The binder covers a mostly helical surface of a ribbon-helix-helix domain-containing protein from a Gammaproteobacteria bacterium, where nonpolar side chains lie among charged ones. It begins as an 86-residue minibinder with two helices joined by a loop. All structures and binding effects here come from computational prediction, not laboratory measurement.

Target: MTKRSSEKTETAVAEAKRSPHTIRFFDPEWERIEKFAEARGLAPAEYVRSATLSAVVDNGVSVAELAQFIERTFRATYMLASRMRNEMLEAGEQDELDTLVADARWVQQKIQRPASE

Starting binder: SEERRRRREEEDEEFLEAFKQYFSDNRELRRLVKLLLRQLENDPNTPPEDIEAVKEFIRSLEEEEKFIKSLYKIYKRRVERRRRAQ

The predicted pose of the binder on its target:
């Protein structure tokens, strides 16, 4: 349970009063909405409002830009590591290379095991 | 000999620049992913497991940077030794 959504709602600037609007839901629909809202620490009405506004507003972070940097960074890591591996092997620095690789595998293993709740 | 030496120096400069470009790209990627994280945390439609996955990705980028920094330090030392030997 998190209070981040509550703080966002609390800090919203209300320059004009909100007016009421009514939407009808089937009971199973509303029950599902309540579950999602509770998971996020929001009142159900605030959840519906936020979700609807998010659907009509462009969220700003370009998926294409993000994917581009992910690919660039991955390619760079692979090329740097591969070339350094070759240079260290050529120089006879196998023990130091093995240490560096072991440290990198430990980090990768930690990341691939997401913390359960 | 002189041509081979110049070629090696050019290769060293290119590789050092590739490290610098990587650090710049990693930093920018972390900035973009942190912006995404803020958007996901503010979006009530985001499953909590997606938020955790993005946090883990940020950590992985930080650890990756540390690994590449270790390689960078080794490479700089090798370049310096080559320059002193010549």
């Amino acid at each position: 349970m998190t209070k981040r959504s509550s703080e966002k709602t609390e800090t919203a600037v209300a320059e004009a009063k909100r007016s009421p609007h009514t939407i009808r839901f089937f009971d199973p629909e509303w029950e599902r909405i309540e579950k999602f809202a509770e998971a996020r620490g929001l009142a159900p009405a605030e959840y519906v409002r936020s979700a609807t506004l998010s659907a009509v507003v462009d969220n700003g972070v370009s998926v294409a830009e993000l994917a581009q940097f992910i690919e660039r960074t991955f390619r760079a890591t692979y090329m740097l590591a591969s070339r350094m591996r070759n240079e260290m092997l050529e120089a006879g620095e196998q023990d130091e290379l093995d240490t560096l690789v072991a440290d990198a595998r430990w980090v990768q293993q930690k990341i691939q095991r997401p913390a359960s709740e | 000999s002189e041509e081979r030496r110049r070629r090696r120096e050019e290769e060293d400069e290119e590789f050092l620049e590739a490290f610098k470009q990587y650090f710049s790209d990693n930093r920018e990627l972390r900035r973009l992913v942190k912006l995404l994280l803020r958007q996901l945390e503010n979006d009530p439609n985001t499953p909590p497991e997606d938020i955790e996955a993005v946090k883990e990705f940020i950590r992985s980028l930080e650890e990756e940077e540390k690994f590449i920094k270790s390689l960078y330090k080794i490479y700089k030392r090798r370049v310096e030794r080559r320059r002193r030997a010549q």

Every replacement is in the binder. Each trial is compared with the working design, the best so far, which changes only where stated.

## Trial 1: Positions 28 and 32

Problem: What do E28→R and L32→F do in helix 1?

Solution: Predicted affinity is lower. R28 removes a like charge near target E65 and keeps target F69, but forms no salt bridge. F32 shifts from target E65 and F69 to V61 and L66. Either replacement could be responsible.

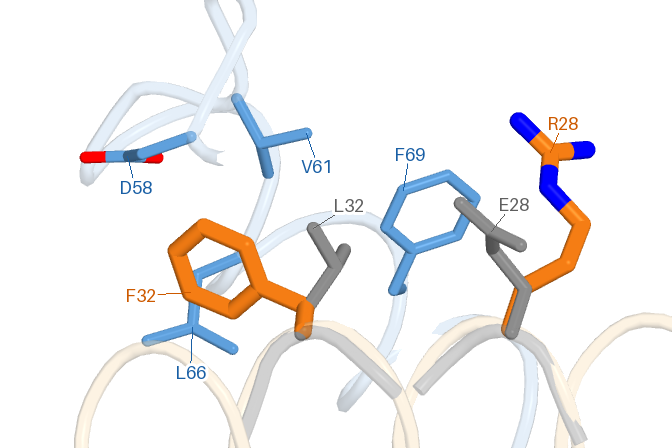
E28→R and L32→F near target V61, L66 and F69, with old side chains gray, new ones orange and target residues blue. Only one of the repeated predictions is pictured each time, with dashes for its possible hydrogen bonds; a bond that most other predictions lack is treated as absent in the text.

## Trial 2: Position 70

Problem: Does S70→F suit helix 2?

Solution: It is predicted to destabilize the complex. The ring rests against target L100, which serine only grazes, but binder L71 loses target M84. The added bulk may disturb neighboring packing.

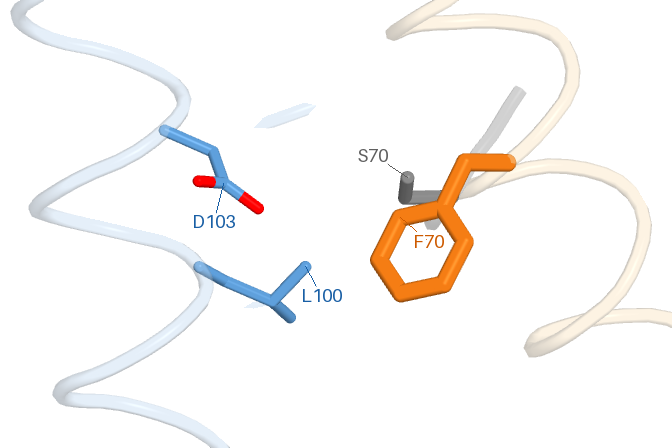
S70→F beside target L100 and D103.

## Trial 3: Position 56

Problem: What follows from reversing a helix 2 charge with E56→R?

Solution: Predicted affinity is higher, and this becomes the working design. Glutamate has no steady partner, whereas arginine lies against target I111, as binder E63 now does. Arginine's longer hydrocarbon stem probably helps cover this nonpolar residue.

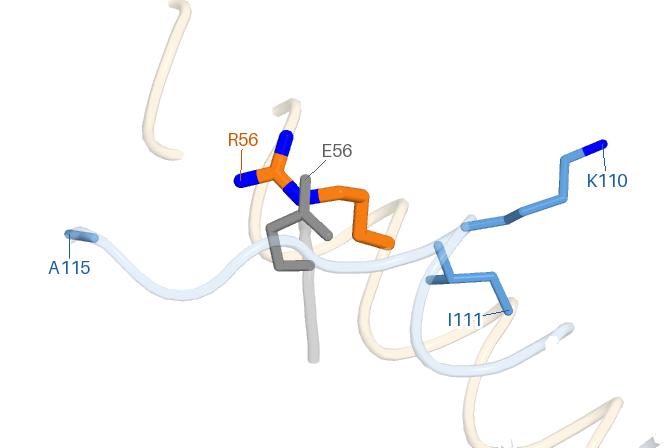
E56→R near target K110 and I111.

## Trial 4: Positions 19 and 35

Problem: How does helix 1 take the more polar F19→Y and L35→Q?

Solution: The pair is expected to enhance affinity, and both carry forward. Q35 keeps leucine's contact with target V61, and its amide adds a hydrogen bond to the target's N59 backbone. Y19 retains target L80 but loses M84. The new bond may help, though neither replacement is tested alone.

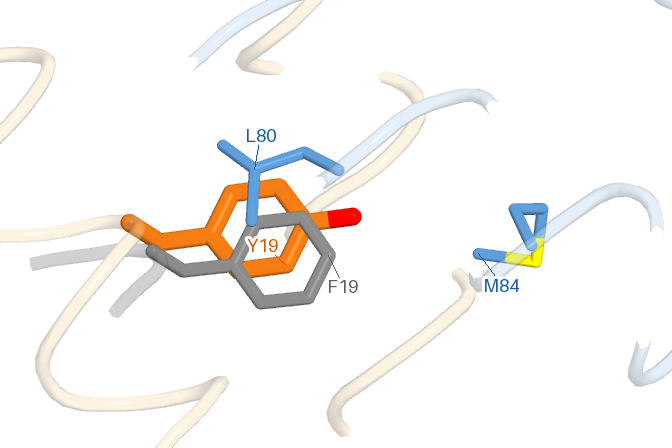
F19→Y beside target L80 and M84.

## Trial 5: Position 32

Problem: What does L32→F do by itself?

Solution: Predicted affinity is much lower. The ring adds target V61 and L66 to leucine's partners, E65 and F69. However, binder D25 loses target F69 and binder Q35 loses target V61, suggesting that the ring unsettles helix 1.

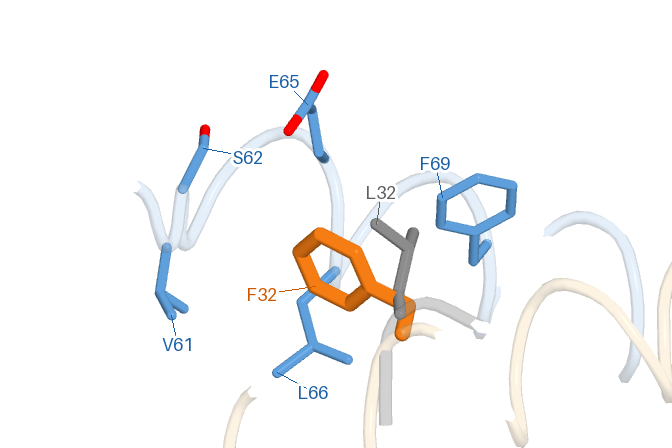
L32→F among target V61, E65, L66 and F69.

## Trial 6: Positions 25 and 43

Problem: What happens with D25→A in helix 1 and D43→L in the loop?

Solution: They are expected to reduce affinity sharply, and the binder can no longer be placed reliably. Alanine cannot reproduce D25's salt bridge with target R72, while D43 only brushes target S54. Losing the bridge is a plausible but unproven cause.

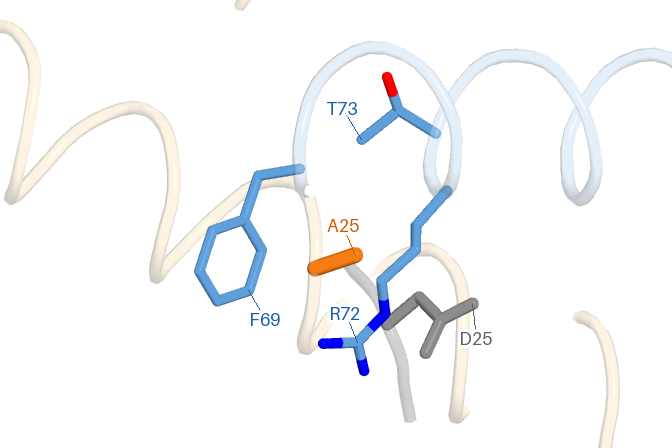
D25→A near target F69, R72 and T73.

## Trial 7: Positions 8 and 82

Problem: How do R8→W and R82→A, near the binder's two ends, fare?

Solution: The pair is predicted to destabilize the complex strongly. Both arginines form salt bridges with target E87, despite lying near the like-charged target R83, and neither new residue holds a steady contact. Positive charge near E87 probably matters.

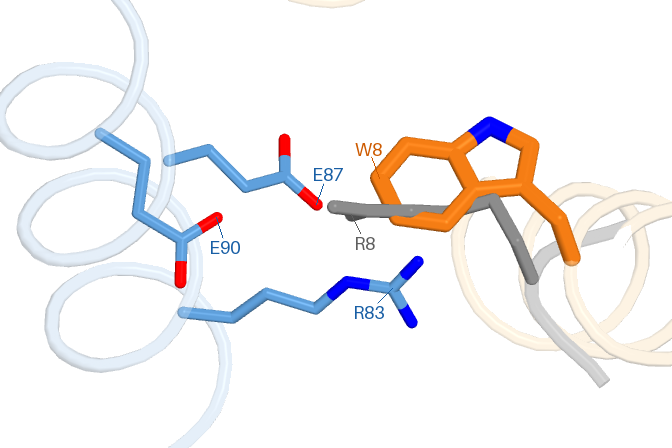
R8→W near target R83 and E87.

## Trial 8: Positions 63 and 75

Problem: What comes of shortening helix 2 side chains with E63→A and Y75→A?

Solution: Predicted affinity is essentially unchanged. E63's salt bridge to target K110 goes, along with Y75's packing against target M84 and E87. Binder F15 gains target M84 and binder R56 reaches target I111, perhaps compensating.

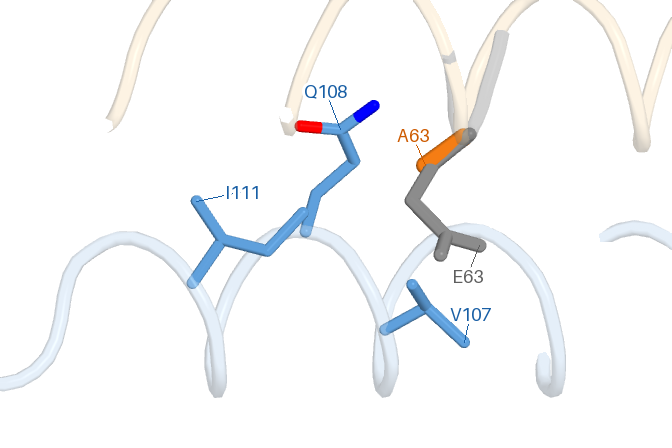
E63→A near target V107, Q108 and I111.

## Trial 9: Positions 19 and 28

Problem: What do Y19→F and E28→K bring to helix 1?

Solution: They are predicted to stabilize the complex and enter the working design. Restored F19 covers target M84 as well as L80. K28 turns repulsion from target E65 into a salt bridge, which R28 did not form, and still touches target F69. Both changes plausibly contribute.

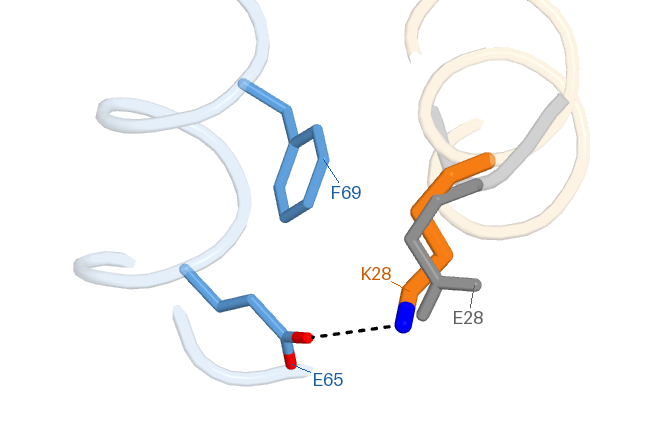
E28→K beside target E65 and F69.

## Trial 10: Position 74

Problem: Does I74→V, one carbon smaller, matter in helix 2?

Solution: Predicted affinity is lower. Valine still meets target M84 and M88, perhaps less snugly. Farther away, binder S60 loses its hydrogen bonding to target Q108 and binder R56 leaves target I111, hinting at a shifted helix.

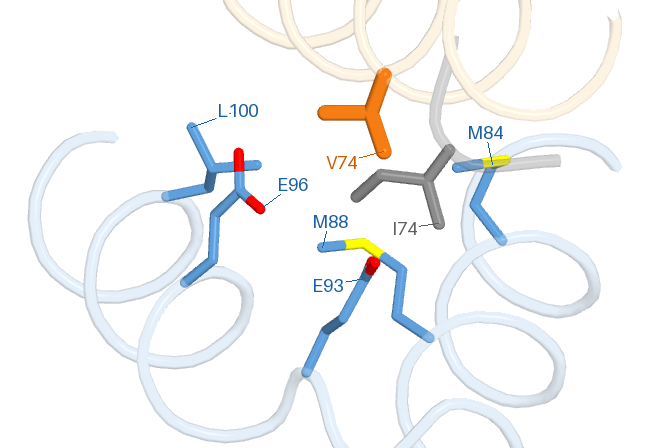
I74→V near target M84, M88 and L100.

## Trial 11: Positions 6 and 43

Problem: What is the effect of R6→A in helix 1 with D43→S in the loop?

Solution: Expected affinity stays about level. Position 6 has no lasting target contact either way. S43 gains a backbone hydrogen bond to target Y47, without evident benefit, so aspartate seems dispensable here.

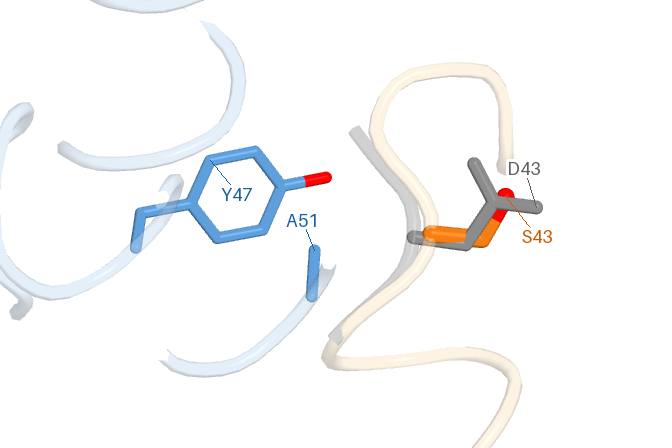
D43→S near target Y47 and A51.

## Trial 12: Positions 11 and 70

Problem: How does S70→F behave alongside E11→Q in helix 1?

Solution: This is expected to reduce affinity greatly. Q11 gives up only a faint contact with target R83. F70 again meets target L100, while binder F19 loses target M84, and binder R56 and R59 lose target I111. Bulk at 70 again looks disruptive, though Q11 may contribute.

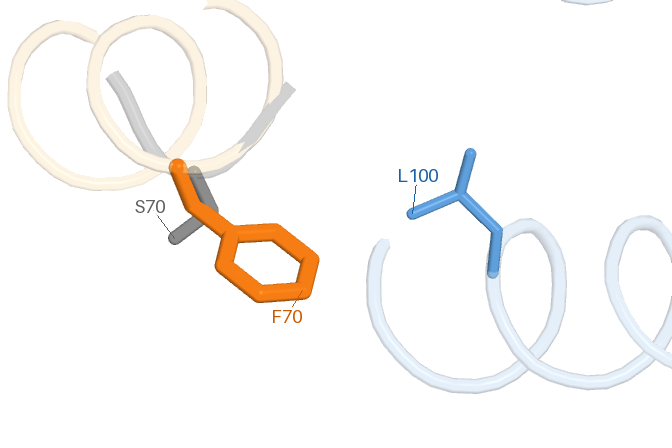
S70→F beside target L100.

## Trial 13: Positions 76 and 78

Problem: What do K76→L and R78→L do to helix 2?

Solution: Predicted affinity hardly moves. Position 76 has no steady partner before or after. L78 trades arginine's salt bridges with target E87 and E93 for packing against E87 and A91. Binder R77 now pairs with target E93 and E96, possibly offsetting the loss.

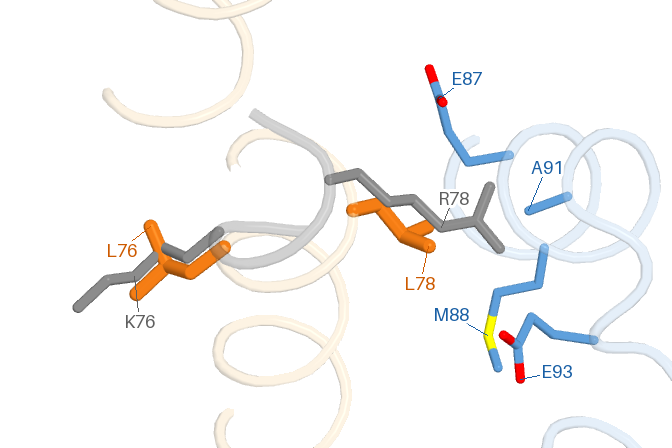
K76→L and R78→L, with target E87, M88, A91 and E93.

## Trial 14: Positions 70 and 75

Problem: How does helix 2 respond to S70→R and Y75→K?

Solution: Predicted affinity is lower. R70 forms a salt bridge with target D103, and K75 forms one with target E87 while keeping M84. Yet binder S60 loses target Q108 and binder R59 loses target I111. This fits a preference for a small residue at 70, without clearing K75.

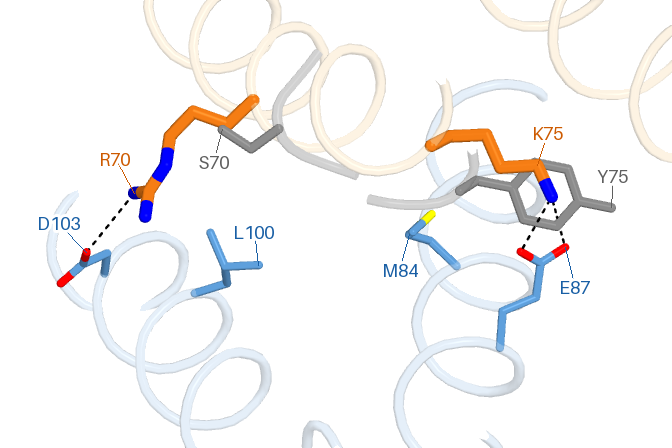
S70→R and Y75→K, with target M84, E87, L100 and D103.

## Trial 15: Position 45

Problem: Does N45→S in the loop make a difference?

Solution: No clear change in affinity is predicted. Asparagine's hydrogen bond to target Y47 gives way to packing, and S45 takes over from binder P44 in bonding to target R40 through the backbone. The loop appears to exchange comparable contacts.

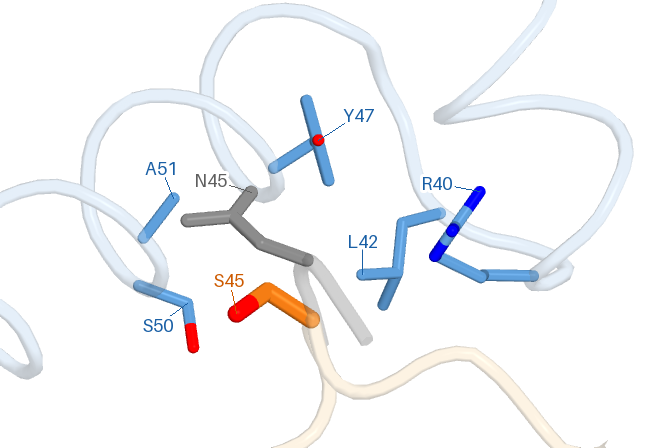
N45→S near target R40, Y47 and S50.

## Trial 16: Positions 74 and 81

Problem: What happens when R81→E accompanies I74→V in helix 2?

Solution: They are predicted to destabilize the complex. Position 81 makes no steady contact with either charge. V74 keeps target M84 and M88, but binder contacts with target Q108 and I111 again suffer. Valine alone could account for the result.

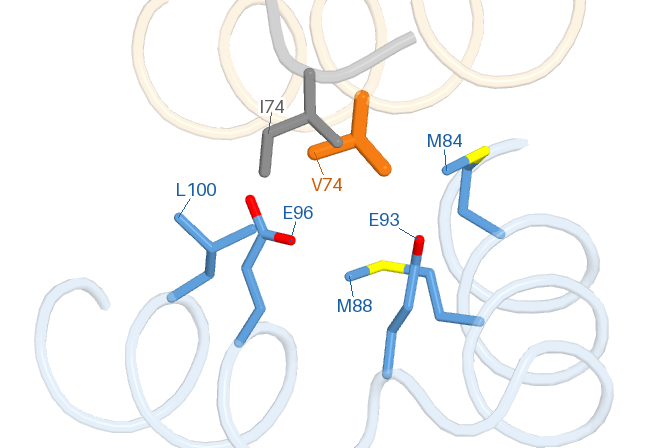
I74→V near target M84, M88 and L100.

## Trial 17: Positions 15 and 56

Problem: How do the aromatics F15→W in helix 1 and R56→Y in helix 2 fare?

Solution: They are expected to reduce affinity. The larger W15 keeps target L80 and R83 but exchanges M84 for M79, and binder F19 also loses M84. Y56 lacks arginine's contact with target I111. Either loss could matter.

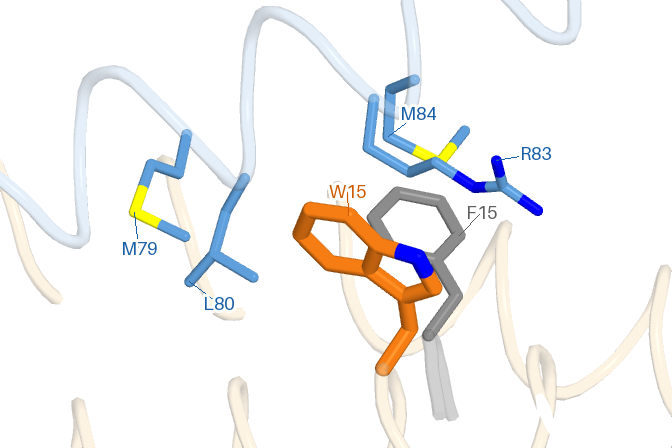
F15→W among target M79, L80, R83 and M84.

## What the target wants

The best design comes from trial 9 and carries E28→K, L35→Q and E56→R. Its predicted affinity is much higher than the starting binder's, and its interface is modelled with confidence.

Final binder: SEERRRRREEEDEEFLEAFKQYFSDNRKLRRLVKQLLRQLENDPNTPPEDIEAVKRFIRSLEEEEKFIKSLYKIYKRRVERRRRAQ

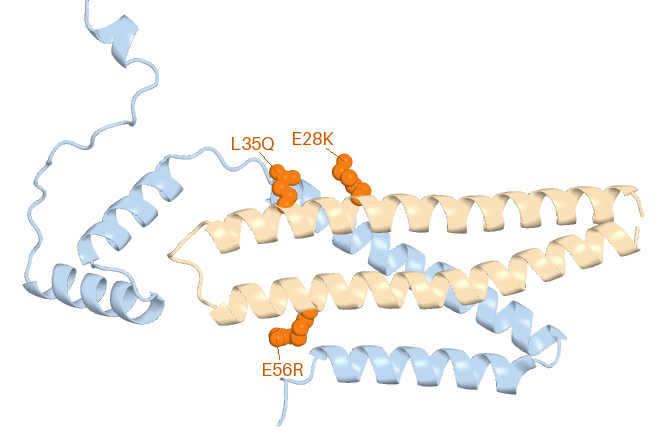
The final complex, with the target pale blue, the binder pale orange and side chains that differ from the start as orange spheres.

The predictions favor a closely fitted nonpolar core. Binder F15, F19, Y22, L71 and I74 cover the target's L80, M84 and M88 patch, binder L29 and L32 meet target F69, and binder F67 meets target L100. Of these, Y22, L29, F67 and L71 are never varied, so their role rests on contacts alone.

Around that core, the predictions favor binder R56 against target I111, a small residue at 70, and binder S60 bonded to target Q108. Paired trials also support binder K28 opposite target E65, Q35 near target V61, D25 opposite target R72, and the arginines at 8 and 82 on the side of target E87. The loop tolerates serine at 43 or 45.

The predictions argue against phenylalanine at 32, large side chains at 70, valine at 74, and removing R8 and R82 together. A new local contact often comes at the expense of others along the helix.